Reading the interface of a shikimate kinase minibinder, mutation by mutation

The target was shikimate kinase from Candidatus Kaiserbacteria bacterium, possibly a single domain of it: MANLTLIGMAGAGKSHVGRRLAERLGYEFLDIDTYLENQYGKELEKIVEELGDERFIDVEGKAIIEATNGRDAHVFSPGGSSVYEPEAMDHLGKISRIVYLRVPFETIQKRIGDSPERMGRIIGIKGQSFRELYDKRAVLYEKYAHHVVDIGEDAEATLKKIFGFLDMEEAAHA

The starting design was a 66-residue minibinder with three helices: SMSPRGRRLYDAFREYYEVLKEYGTPEEAEDVEEMRRLLERVEADPGDEAAVEAMREYALRLMRRR

The site lay mainly along the target's C-terminal helix. Binder helix 1 ran beside it, with L9 against target A171 and A172, A12 and F13 against M168, Y16 across K161, G164, F165 and M168, and V19, L20 and Y23 around the stretch from A157 to K161. From binder helix 3, A59 met M168, L60 met A172 and H173, and M63 lay among H147, F165, M168 and E169. Salt bridges joined binder R8 to target E170 and binder E28 to target K161. Throughout, residues numbered up to 66 are the binder's and those above 100 are the target's.

All structures, gains, losses and neutral results here were computed, not measured. The starting design served as the current lead until a variant beat it.

Trial 1, F13->D + M63->T, gave a large predicted loss. The variant could not be placed on the target with confidence. Both original side chains had touched M168, so a carboxylate beside that methionine was a plausible problem, although the two mutations were not tested separately.

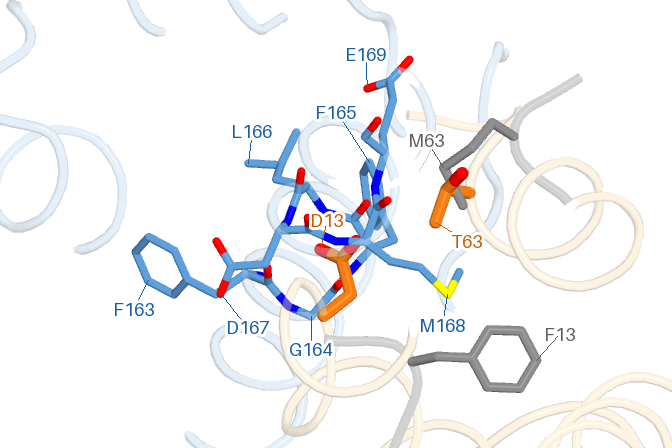
F13->D + M63->T overlaid on the earlier pose near target F165, M168 and E169, with old side chains gray, new ones orange and target residues blue. In every panel, a dashed line is a polar contact in that particular model; the discussion ignores those that don't recur across predictions.

In trial 2, Y16->F + V19->F was inferior by the score. F16 kept the tyrosine's partners and F19 reached A157, but L20 lost K161, while Y23 lost A157 and a backbone hydrogen bond with K161. The larger ring at 19 may have crowded its neighbors, or the missing hydroxyl at 16 may have mattered. A new salt bridge from R8 to D167 did not make up the difference.

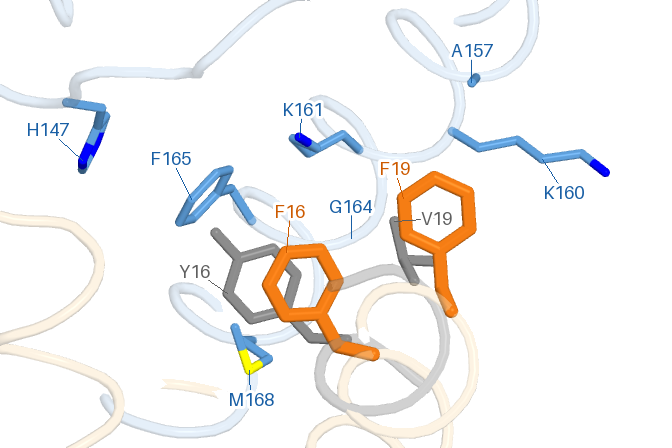
Y16->F + V19->F beside target A157, K160, K161 and F165.

With R5->A + A12->L in trial 3, the modelled interface deteriorated. Alanine gave up the arginine's contact and hydrogen bond with the backbone of A174. L12 touched D167 and M168 just as alanine had, so its extra bulk found no new partner and may have fitted poorly between the helices.

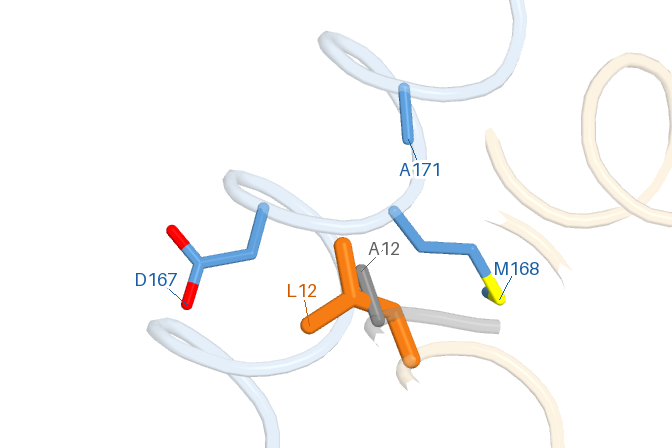
A12->L beside target D167, M168 and A171.

Trial 4, Y16->F + V19->F + D31->E + L60->A, was predicted to be strongly deleterious. No reliable binding arrangement emerged. The phenylalanine pair had already been unfavorable, and D31 had made no stable target contact, so removing the leucine that covered A172 and H173 was the likelier source of the added damage.

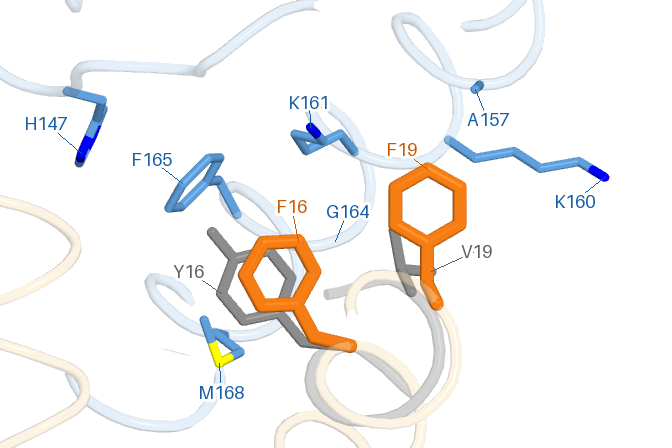
Y16->F + V19->F with target K160, K161, G164 and M168.

Trial 5 combined R5->E + F13->Y + E27->K + R56->Q and was predicted to be neutral. Y13 still met M168, and Q56 preserved the hydrogen bond to the A172 backbone, which an amide can donate as an arginine does. K27 reached D150 but also approached the positive R102. E5 lost A174 and A12 lost D167 at no net cost, suggesting that neither contact was essential. The current lead stayed.

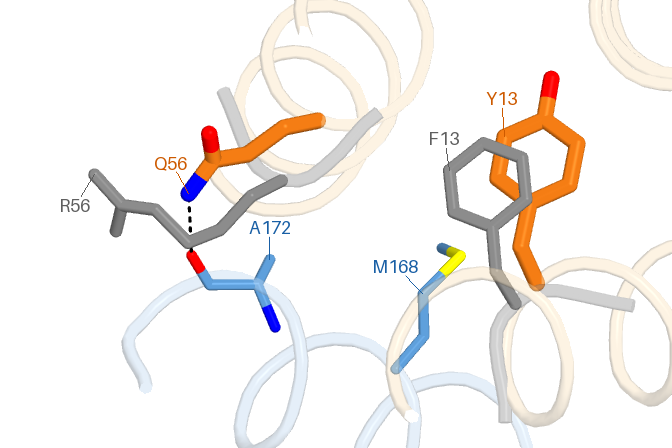
R56->Q + F13->Y beside target M168 and A172.

R5->K + R8->K + V19->I + M63->F, in trial 6, came out about level by the score and was not kept. I19 and F63 retained their predecessors' partners, as hydrophobic replacements often can. K5 stayed against A174 without the hydrogen bond, and K8 only grazed E170 and A171, so the original salt bridge appeared dispensable in this combination.

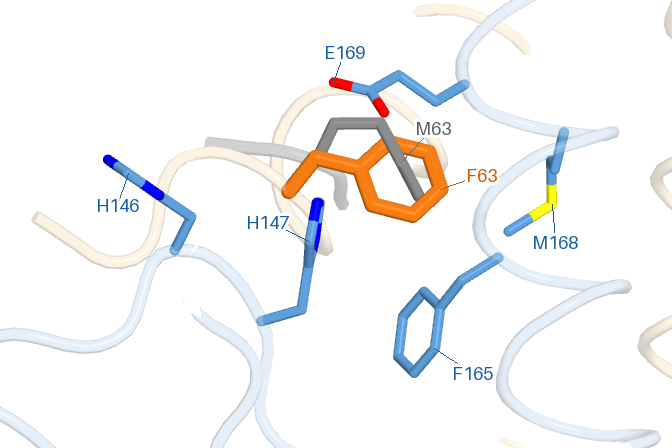
M63->F among target H147, F165, M168 and E169.

Trial 7, R8->V + Y23->E, produced a predicted loss. Valine could not form the bridge to E170. E23 kept A157 but lost the tyrosine's contacts with K160 and K161, and brought a negative charge near D154. Since weakening the R8 bridge had been tolerated in trial 6, position 23 was the stronger suspect.

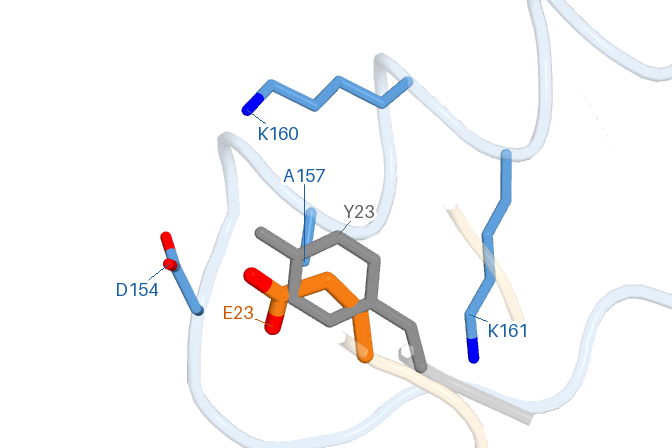
Y23->E near target D154, A157, K160 and K161.

For trial 8, A59->L + L62->M was far inferior by the score. The model offered no trustworthy placement. A59 had sat directly against M168, whereas L62 had only brushed it, so leucine at 59 may have demanded room that was not there.

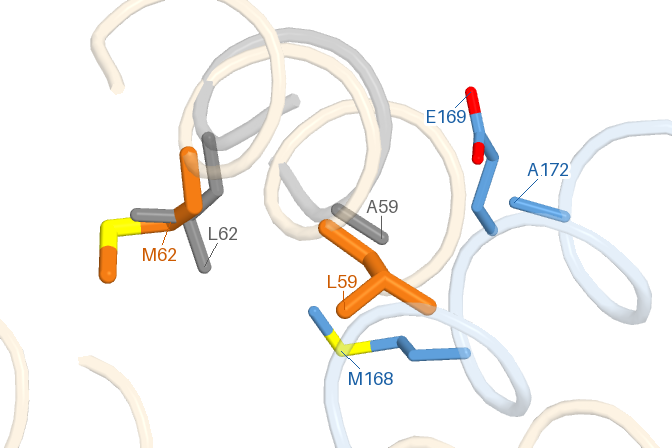
A59->L + L62->M overlaid on the earlier pose near target M168, E169 and A172.

Trial 9 introduced L9->K + Y23->R, with a large predicted loss. The bound position was too uncertain to read new contacts. Lysine would put charge where leucine had covered the methyl groups of A171 and A172, and arginine would sit near K160 and K161. Either mismatch could have been responsible.

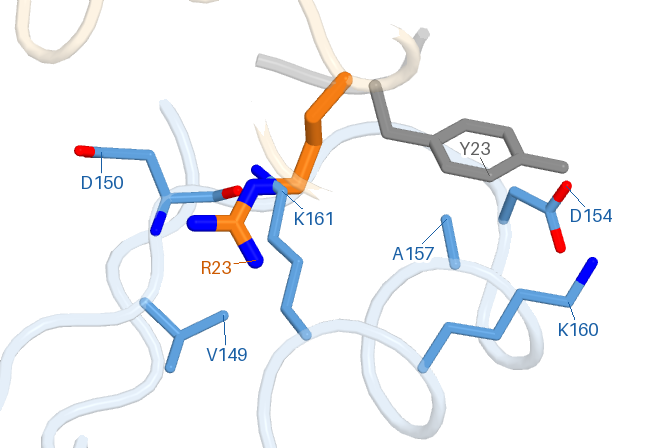
Y23->R overlaid on the earlier pose near target D154, A157, K160 and K161.

Trial 10 introduced E15->R + L62->I, with a predicted gain. E15 had lacked a steady partner, but R15 formed a salt bridge with D167, and R8 now reached that aspartate too. I62 rested against M168 more fully than leucine had. Better charge pairing and closer hydrophobic fit may both have helped, and both mutations entered the current lead.

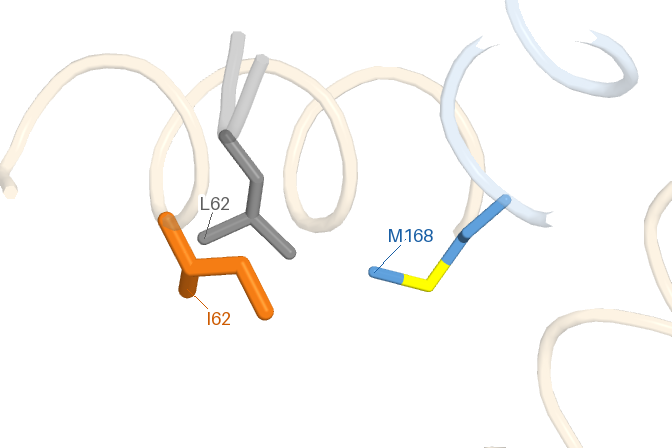
L62->I beside target M168.

In trial 11, Y16->F + V19->F + L60->A + M63->A made the modelled interface deteriorate sharply. F16 lost K161, and F19 again reached A157 as Y23 lost it. A60 left H173 and scarcely reached A172. A63 gave up F165, though it kept E169 and made a backbone hydrogen bond with H147, and R8 lost its bridge to E170. As in trial 4, trimming helix 3 seemed to compound the cost of the phenylalanine pair.

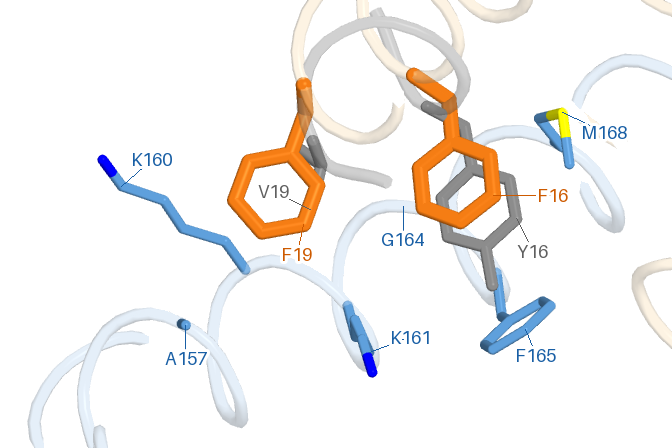
Y16->F + V19->F with target A157, K161, F165 and M168.

Trial 12, L9->M + F13->H, left the prediction essentially unchanged and was not carried forward. M9 added M168 to the leucine's partners, H13 stayed on M168, and binder Y58 gained contact with it as I62 lost contact. Both R8 salt bridges disappeared. The changes may have offset one another, and position 13 again accepted a different ring.

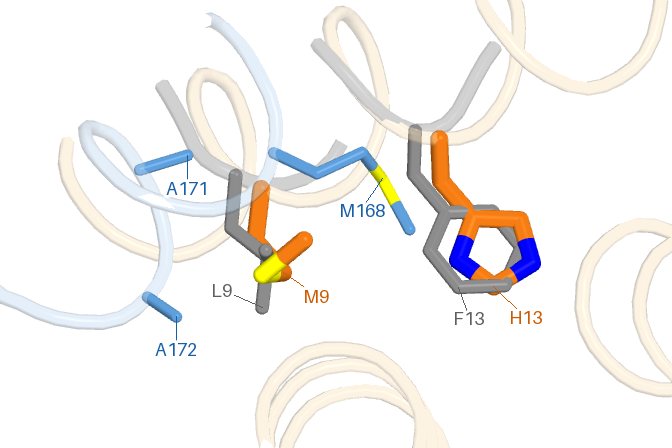
L9->M + F13->H beside target M168, A171 and A172.

R5->K + M63->S, in trial 13, was superior by the score and became the current lead. K5 touched A174 without the hydrogen bond, S63 kept F165 and E169 but left H147, and binder E27 came near the similarly charged D150. These contacts did not explain the gain, though the result suggested that position 63 did not need a long hydrophobic side chain.

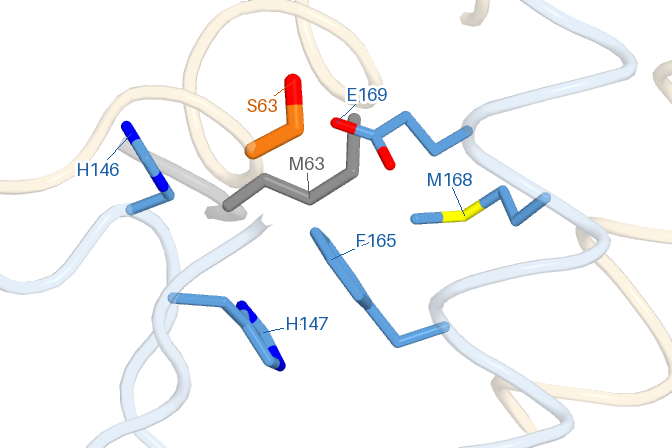
M63->S near target H147, F165 and E169.

Trial 14, A12->G + Y16->F + A59->L + L60->Y, was predicted to be strongly deleterious. No dependable complex was obtained. Glycine could have weakened helix 1, while larger side chains at 59 and 60 could have crowded M168 and A172. Leucine at 59 had also featured in trial 8, but neither trial isolated it.

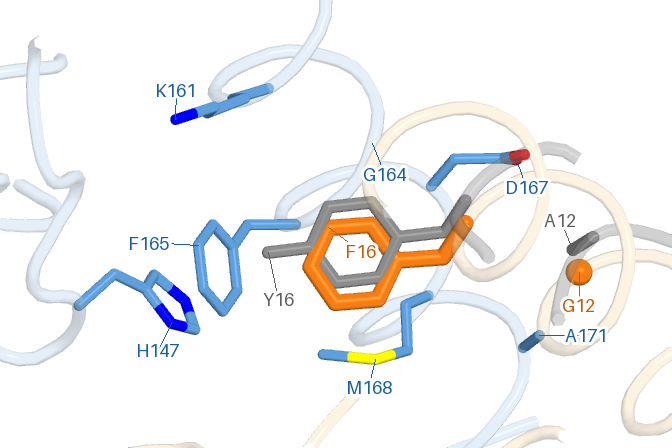
Y16->F + A12->G near target G164, F165, D167 and M168.

With E28->D + S63->P + R64->S + R66->H in trial 15, the modelled interface improved. The shorter D28 kept the bridge to K161 and no longer pressed against D150, although their charges remained close. P63 met H147 instead of F165 and E169, H66 settled against E142, and S64 only skimmed H146. Y23 lost its hydrogen bonds with K160 and K161, and T25 left D150. Less crowding between acids or a better seated binder C-terminus might explain the gain. All four mutations joined the current lead.

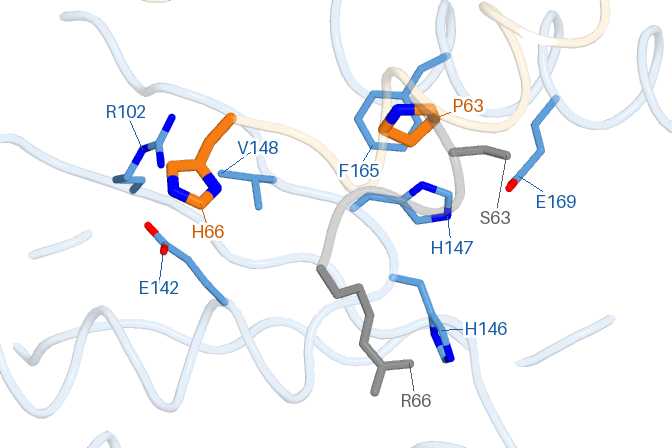
S63->P + R66->H near target E142, H146 and H147.

Trial 16, L9->F + A12->D, was far inferior by the score. F9 kept A171 and A172, but D12 lost M168 and lay against D167 and A171, while R8 lost its contacts with those two residues. Placing an acid against D167 was the most evident chemical mismatch, though the bulk of F9 could have contributed.

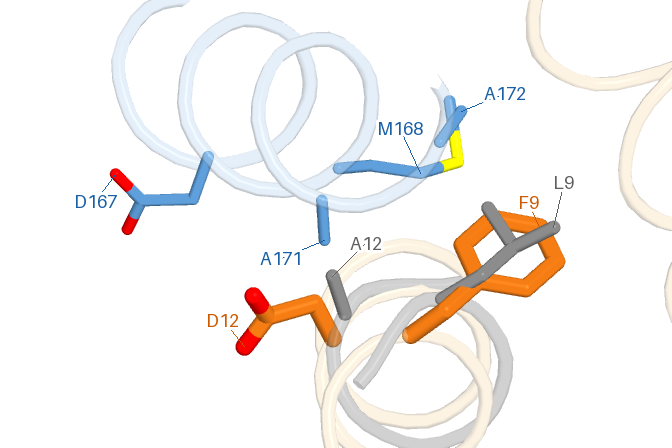
A12->D + L9->F beside target D167, M168, A171 and A172.

In trial 17, A59->T + P63->V brought a predicted loss. T59 added A172 to its M168 contact, and V63 traded H147 for F165 and E169. Touching more residues did not help. Both replacements were beta-branched and may have fitted this end of helix 3 poorly.

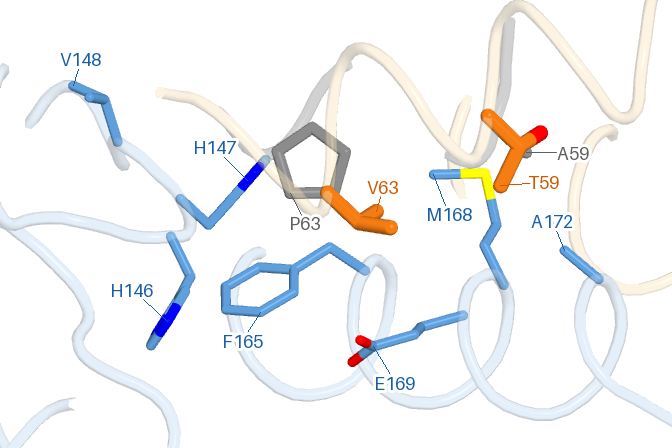
P63->V + A59->T near target H147, F165, M168 and A172.

The best design overall came from trial 15 and was far superior to the start by the score. It carried R5->K + E15->R + E28->D + L62->I + M63->P + R64->S + R66->H.

Its sequence was: SMSPKGRRLYDAFRRYYEVLKEYGTPEDAEDVEEMRRLLERVEADPGDEAAVEAMREYALRIPSRH

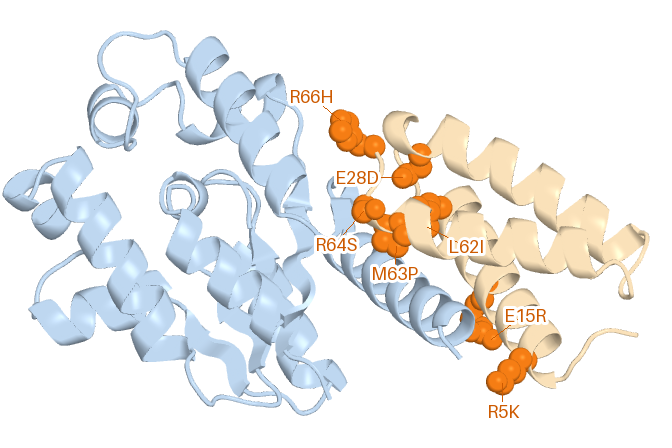
The final complex, with the target pale blue, the binder pale orange and side chains that differ from the start as orange spheres.

The predictions favored a binder that surrounded target M168 with a close, largely hydrophobic fit. That meant tyrosine at 16, a ring at 13, leucine or methionine at 9, and leucine at 60 over A172 and H173. Alanine looked best at 12 and 59, since every variant replacing either lost ground, though always alongside other mutations. Toward target A157, K160 and K161, the favored set was valine or isoleucine at 19, with L20 and Y23.

Around that core, the predictions favored arginine at 15 facing D167, which arrived together with isoleucine at 62, and retained an acid at 28 facing K161. Positions 5 and 63 were more permissive, with the outcome at 63 depending on the accompanying changes. The combinations to avoid were those that put charge at 9, 12, 13 or 23, enlarged 12 or 59, shortened L60, or paired phenylalanines at 16 and 19.